Scientist: A proline sits in a loop between helices, at one edge of the site on this gammaproteobacterial arsenate reductase. The partner is a helical minibinder of 94 residues.

The target: MTLYGIANCDTIKKTRQWLNDQQVPYAFHDYKKQGIDAKLATQMLQALPLDELINKRGTTWRKLPAQVQTEFSADTALALMLAQPSVIRRPVLSDGQHWIVGHDEARLSAFIARKS

The starting binder: GEEEEEDNLIVSILIIVVKFWRYFKKAKKKGVDKEEIIEALYEALKNLKDREFVEELVSDIVKELGKFKTEEELLEFVLKKVKKMLKEEKKEKQ

Predicted complex (target, then binder):
Amino acid sequence: MTLYGIANCDTIKKTRQWLNDQQVPYAFHDYKKQGIDAKLATQMLQALPLDELINKRGTTWRKLPAQVQTEFSADTALALMLAQPSVIRRPVLSDGQHWIVGHDEARLSAFIARKS
Amino acid sequence: GEEEEEDNLIVSILIIVVKFWRYFKKAKKKGVDKEEIIEALYEALKNLKDREFVEELVSDIVKELGKFKTEEELLEFVLKKVKKMLKEEKKEKQ
């Protein structure tokens, strides 16, 4: 089980606490320290809806160049994620095969209850 | 801040390069000249950074252009190259 995000993020802290309370062991992948490569970003794009994966409501999105915002599509998503991983909605959680995005306790509970 | 401006520059470069790569792959069947490729990429990037930066970046991309099998390989190369060039630029200003 791997949790992806940024350590200094309230949502990530909330998810880490929730996983600890559920006694779910996980590795944390910090985009700021470890980055994101094209293989990882492609896996996320293939597994998750684009409109759930990219956070258009945050400060990171609002500070992007206007042309980047206007031209955003499935065709530019990989480049955006590689250059600015802070735009990726938090948390992202995976067991290596299945992926989930967002802190919704009902969906997270169903996700961790699955057999790998 | 300076990190945010660098990230925005990198985003803009990568998006332009990926659009160019897709165009290049379609245009290759029509026998586009290597010099036309260099000029087109330069024109697309010329307003993002100083001339010397853009010329170096375009030169390195074009040298490797035929070696990339996937968009992902191109993006990883360009990302690494741009970050290296920006880091070297900061050292020269110190």

Colleague: Every structure here is computed, and each change in binding reflects how a model rates the mutant's interface, with nothing measured. That proline is the target's P65. Binder helix 1 runs past it toward the target's V68, T76 and A83, while binder helix 4 meets the target's A38, L78 and L82.

Scientist: What does I15V do, in helix 1?

Colleague: It comes out ahead in the prediction and becomes the incumbent, the design that later mutants build on and are compared with. Isoleucine touches the target's V68 and T76, whereas valine keeps only T76, and binder V11 gains the target's L64. The shorter side chain may let the helix settle more comfortably.

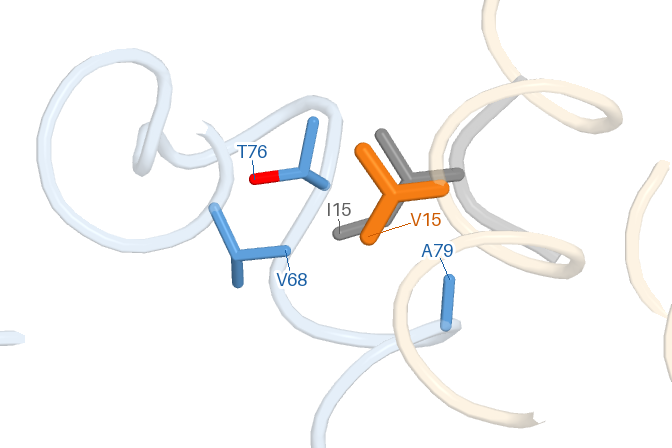
Binder I15V beside the target's V68, T76 and A79, with the old side chain gray, the new one orange and target residues blue. Dashes in these pictures mark polar contacts in a single prediction; only those that persist from model to model count as bonds in the text.

Scientist: And E4Q, N8D and V11F together?

Colleague: The modelled interaction gets much weaker, with no reliable placement of the binder. In the incumbent, E4 forms a salt bridge with the target's K63, N8 hydrogen-bonds to that residue's backbone, and V11 nestles among the target's L64, V68, L80 and A83. Lost charge pairing, a lost hydrogen-bond donor or crowding could each be responsible.

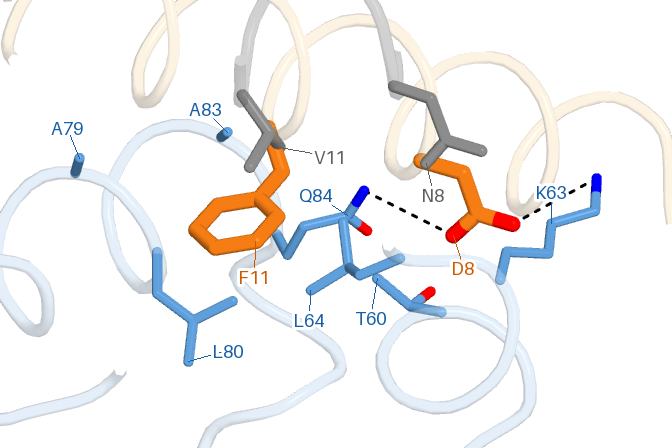
Binder V11F and N8D near the target's K63, L64, L80 and A83.

Scientist: What about L75F, in helix 4?

Colleague: It is predicted to impair binding severely. Leucine lies against the target's L78, A79 and L82, and with phenylalanine the model finds no convincing arrangement. Both are hydrophobic, so I infer that shape matters and this patch accommodates a rigid ring poorly.

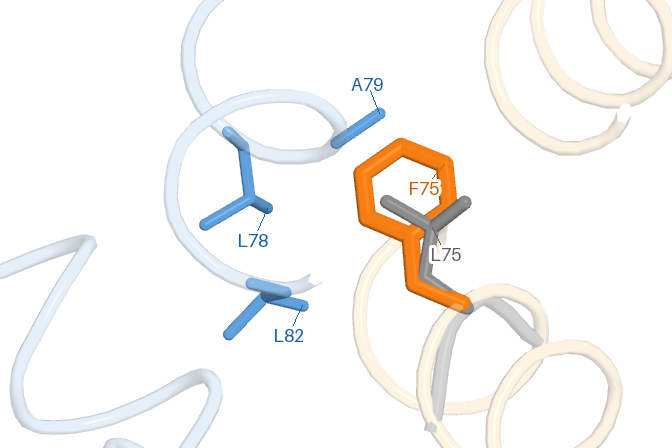
Binder L75F with the target's L78, A79 and L82.

Scientist: Suppose helix 1 takes D7A, L14P and R22P.

Colleague: That mutant falls far behind in the prediction. The binder loses D7's hydrogen bond to the target's Q84 and R22's salt bridge to its D75. L14 covers the target's A79 and A83, but proline only grazes A79. Binder I16 and L79 find new contacts while others along helix 1 vanish, suggesting that the prolines distort the helix.

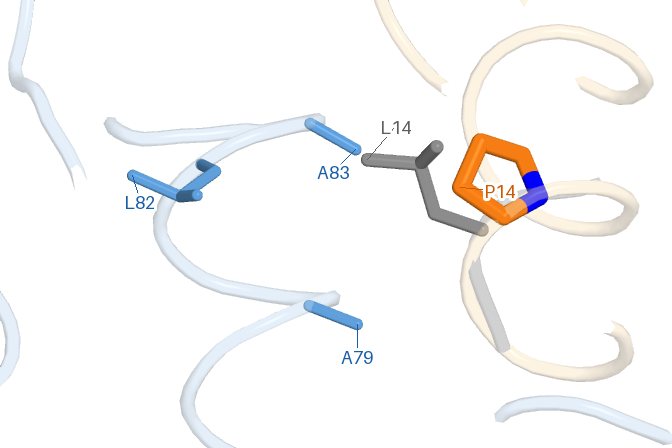
Binder L14P next to the target's A79, L82 and A83.

Scientist: How do E72K, L75F and E76N fare in helix 4?

Colleague: The calculation strongly disfavors them and leaves the docking uncertain. In the incumbent, E72 hydrogen-bonds to the target's T42 and rests on its A38 and L78, while E76 bonds to the backbone of A38. Since L75F is so costly alone, this says little about the other replacements.

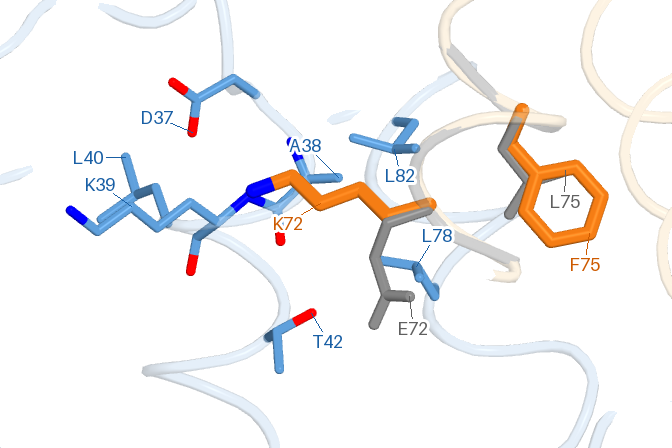
Binder L75F and E72K, laid onto the earlier design's pose, near the target's A38, T42, L78 and L82.

Scientist: And E4N, D7H and L75I?

Colleague: They come out far behind in the prediction, without a dependable pose. The replacements alter the partners of the target's K63 and Q84, along with the leucine against its L78, A79 and L82. Isoleucine branches nearer the backbone and might fit differently, but its effect isn't isolated.

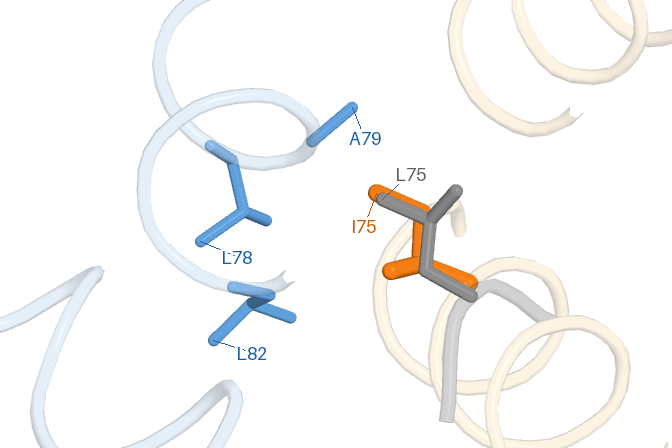
Binder L75I facing the target's L78, A79 and L82.

Scientist: What happens with L79H, further along helix 4?

Colleague: Predicted binding is essentially unchanged, so the incumbent stays. Leucine leans on the target's L82, whereas histidine just brushes L82 and A83, and binder E76 gains contact with the target's D37. This looks like a rim position that tolerates a more polar side chain.

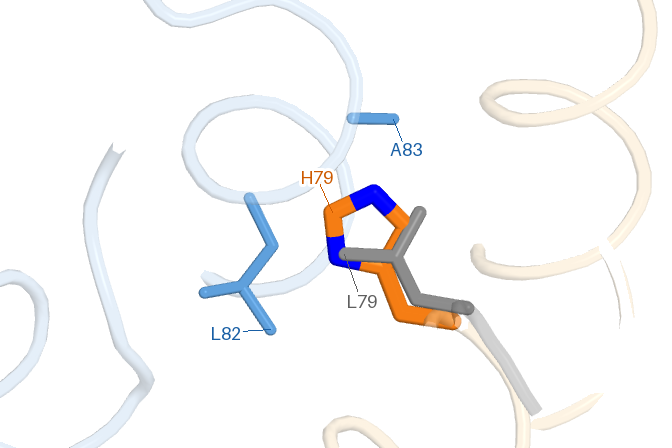
Binder L79H beside the target's L82 and A83.

Scientist: Back in helix 1, what of S12N?

Colleague: The modelled interaction gets weaker. Serine only skims the target's P65 and V68, while asparagine sits properly against P65. That added contact doesn't explain the decline, though a short polar amide may be a poor match for the nonpolar ring.

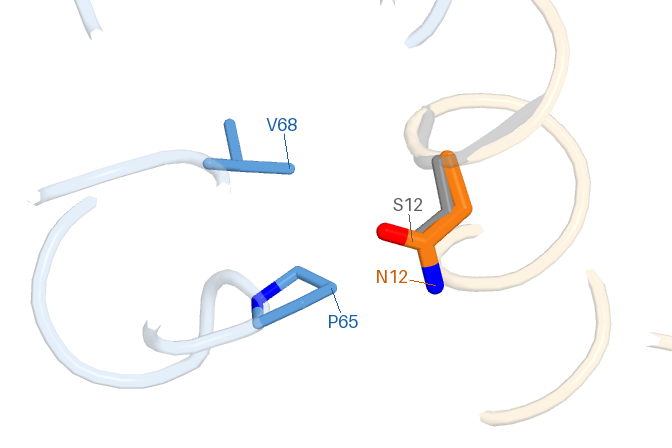
Binder S12N with the target's P65 and V68.

Scientist: How about E4L, L14P and L79N?

Colleague: They are predicted to impair binding greatly, and no trustworthy complex emerges. The mutant gives up the charge that pairs with the target's K63, plus the leucines against its A79, A83 and L82. Proline in mid-helix is a plausible culprit because it cannot donate a backbone hydrogen bond, but it isn't tested alone.

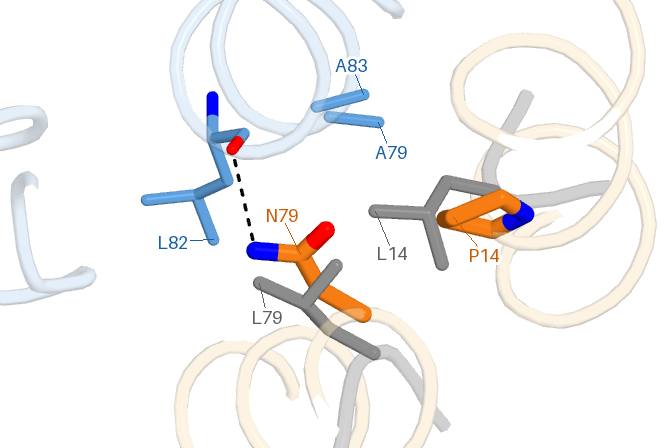
Binder L14P and L79N near the target's A79, L82 and A83.

Scientist: Take E4A, K19G and E76Q.

Colleague: That set is heavily disfavored by the calculation, which cannot place the binder with confidence. E4 and K19 in helix 1 form salt bridges with the target's K63 and E71, and neither alanine nor glycine can do that. Glycine also loosens helices, and glutamine may alter the bond to the target's A38 backbone.

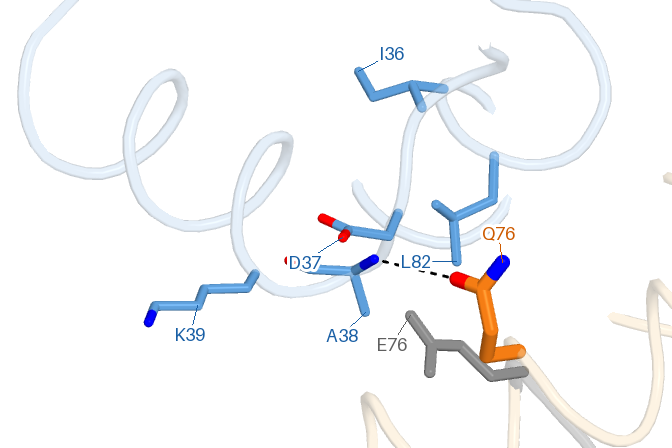
Binder E76Q near the target's D37, A38 and K39.

Scientist: What do D7A, N8D and K19R give?

Colleague: A much weaker modelled interaction, with the pose unresolved. Arginine could in principle still pair with the target's E71. However, alanine cannot hydrogen-bond to its Q84, and aspartate cannot donate to its K63 backbone as asparagine can. Those losses seem likelier causes, though the replacements can't be separated.

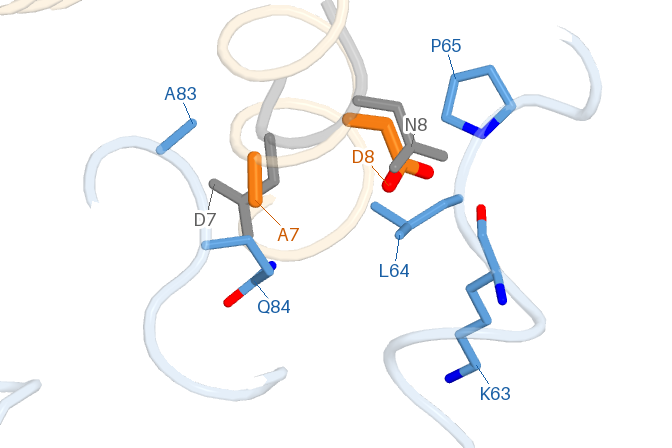
Binder N8D and D7A by the target's K63, P65 and Q84.

Scientist: And E76K by itself?

Colleague: It lands far behind in the prediction, with no credible docking. Glutamate sits near the target's negatively charged D37, so lysine might seem attractive. But glutamate also hydrogen-bonds to the backbone of the target's A38, at the start of a helix, where free amide groups welcome an acid. I infer that this matters more than the repulsion.

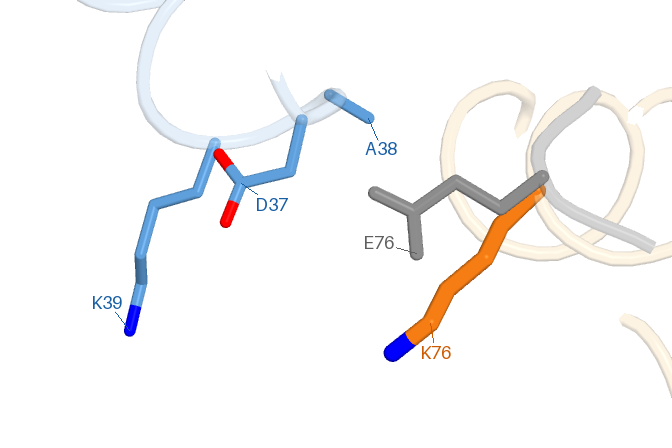
Binder E76K beside the target's D37, A38 and K39.

Scientist: What about V11D and S12E, with E71I in binder helix 4?

Colleague: Binding is predicted to be greatly impaired, and the binder's position becomes uncertain. Binder S12 and E71 make only glancing contacts, the latter with the target's D75 and L78. V11 is surrounded by the target's L64, V68, L80 and A83, so burying a charge there is my main suspect.

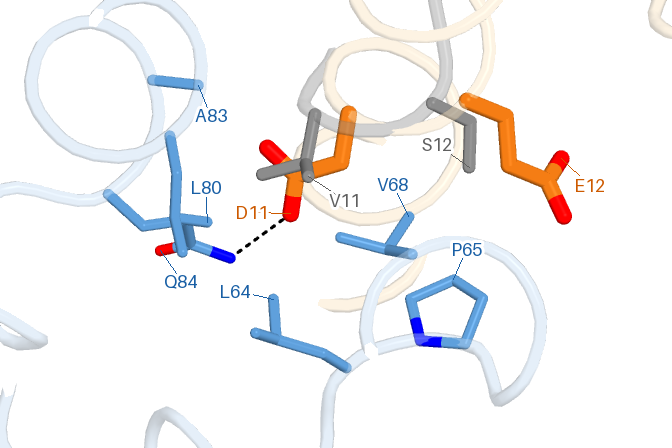
Binder V11D and S12E among the target's L64, P65, V68 and L80.

Scientist: Now V11A and S12Q, with V32L in a binder loop?

Colleague: The calculation favors this mutant, and it becomes the incumbent. Alanine retains only the target's V68, while glutamine reaches across both P65 and V68. Binder V15 and K19 now press against the target's E71, though the contacts of binder E4, D7 and L79 loosen. Binder residue 32 stays clear of the target. Helix 1 may be reseating, but no single replacement can take the credit.

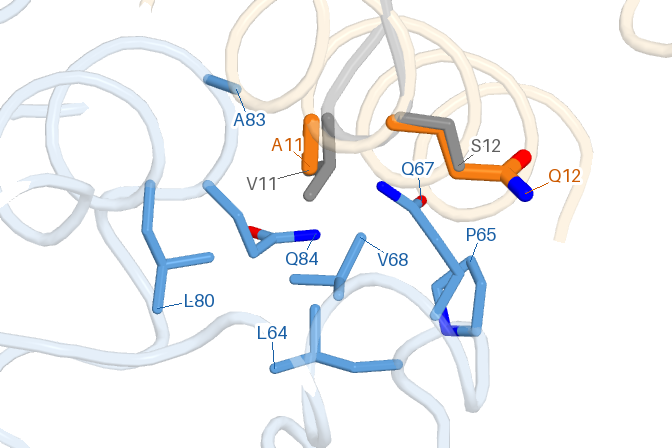
Binder V11A and S12Q with the target's L64, P65, V68 and A83.

Scientist: How does it respond to N8Q, E72W and L79V?

Colleague: The modelled interaction weakens sharply, and no pose is dependable. Glutamine's extra length could misplace N8's bond to the target's K63 backbone. Bulky tryptophan displaces the glutamate that bonds to the target's T42. Binder L79 hardly reaches the target's L82 by now, so I suspect valine least.

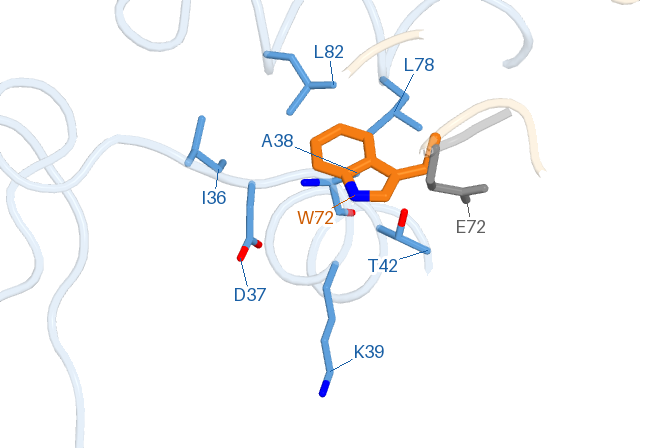
Binder E72W, laid onto the earlier design's pose, near the target's A38, T42 and L78.

Scientist: And D7R and L79H, with A44R in helix 2?

Colleague: They are predicted to improve binding, and all carry forward into a new incumbent. Arginine at binder position 7 touches the target's Q84 as aspartate does, but nears its similarly charged K32. Histidine makes fuller contact with the target's L82, binder residue 44 remains off the interface, and binder L14 loses the target's A83. These mixed changes don't clearly explain the gain, especially as L79H alone is neutral in the earlier design.

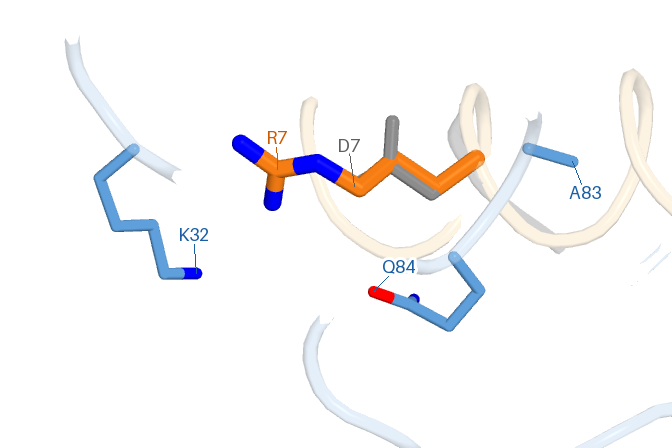
Binder D7R near the target's K32, A83 and Q84.

Scientist: What does G66D do, in helix 3?

Colleague: The prediction comes out about level, and the incumbent stands. Neither glycine nor aspartate has a lasting contact with the target, which probably explains why the added charge matters so little.

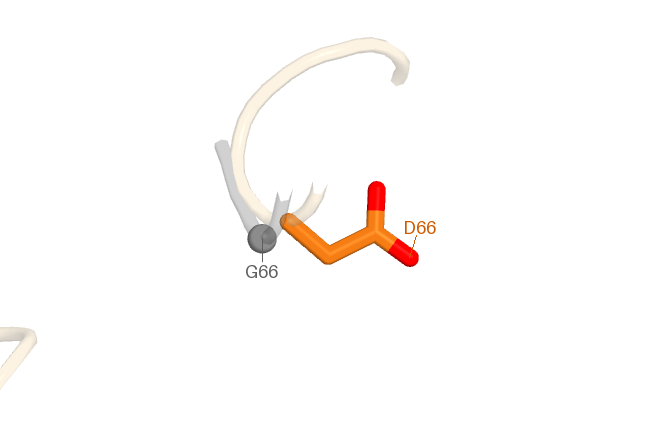
Binder G66D, with no target residue close enough to be drawn.

Scientist: And E39K, Y42K and K46R in helix 2?

Colleague: The modelled interaction stays much the same, so they aren't kept. None of these positions engages the target before or after. Binder N8 picks up contact with the target's L64 and a hydrogen bond to its Q84, without an evident benefit.

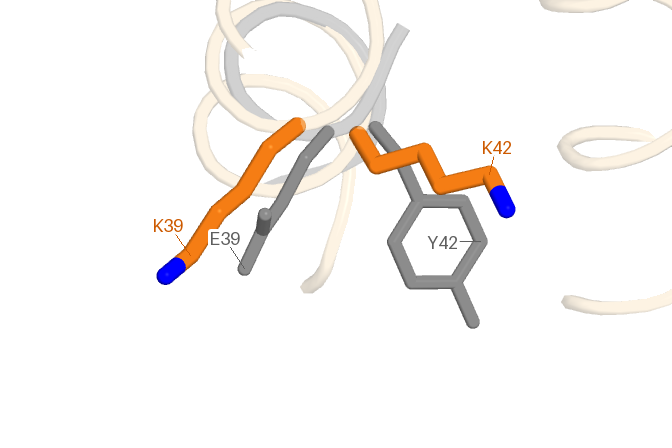
Binder E39K and Y42K, with no target residue near enough to be drawn.

Scientist: What about A11M, E72I and E76N?

Colleague: They come out far behind in the prediction, with no secure placement. Methionine adds bulk where alanine meets the target's V68, isoleucine cannot hydrogen-bond to its T42, and asparagine may fall short of its A38 backbone. Any of these could contribute.

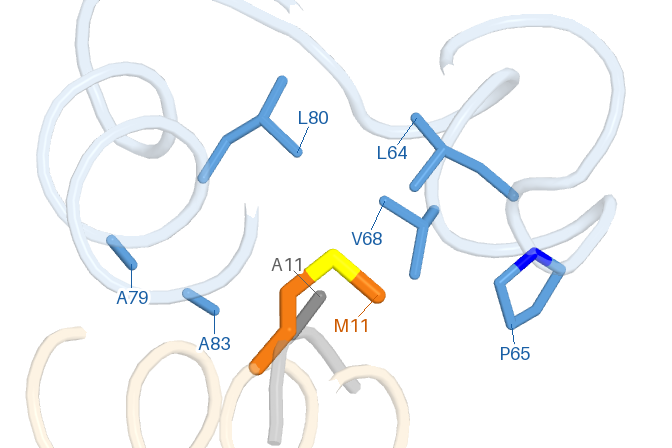
Binder A11M among the target's L64, V68, L80 and A83.

Scientist: Which design is best overall?

Colleague: The one carrying D7R, V11A, S12Q, I15V, V32L, A44R and L79H. It is far ahead of the start in the prediction, with a confidently modelled interface.

Its sequence: GEEEEERNLIAQILVIVVKFWRYFKKAKKKGLDKEEIIEALYERLKNLKDREFVEELVSDIVKELGKFKTEEELLEFVHKKVKKMLKEEKKEKQ

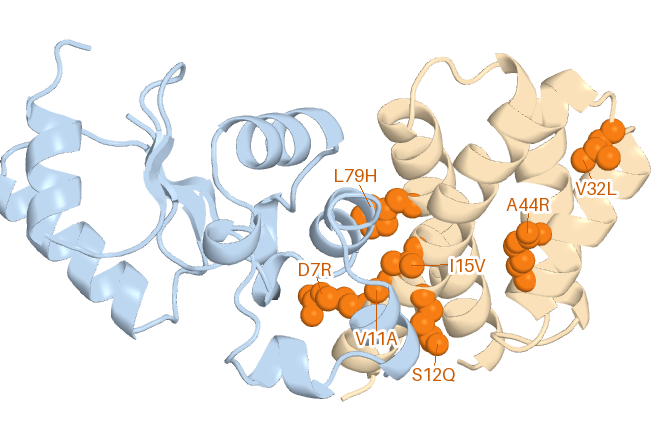
The final complex, with the target pale blue, the binder pale orange and side chains that differ from the start as orange spheres.

Scientist: So what does this target want from a binder?

Colleague: The predictions favor an unbroken helix 1 with small nonpolar side chains at binder positions 11 and 15, facing the target's V68 and T76, and leucine at 14 against its A79. Around these, binder N8 bonds to the target's K63 backbone, Q12 lies over its P65 and V68, and K19 and R22 pair with its E71 and D75. Most of that rests on contacts and combined replacements.

In helix 4, the predictions favor leucine at binder position 75 against the target's L78, A79 and L82, and glutamates at 72 and 76 for its T42 and the A38 backbone. Binder position 79 accepts histidine, and the replacements tried in helices 2 and 3 seem well tolerated.

Single replacements argue for avoiding phenylalanine at binder position 75, lysine at 76 and, less strongly, asparagine at 12. With less certainty, the predictions also discourage prolines in helix 1, bulk or charge at 11, and replacing N8 or E72.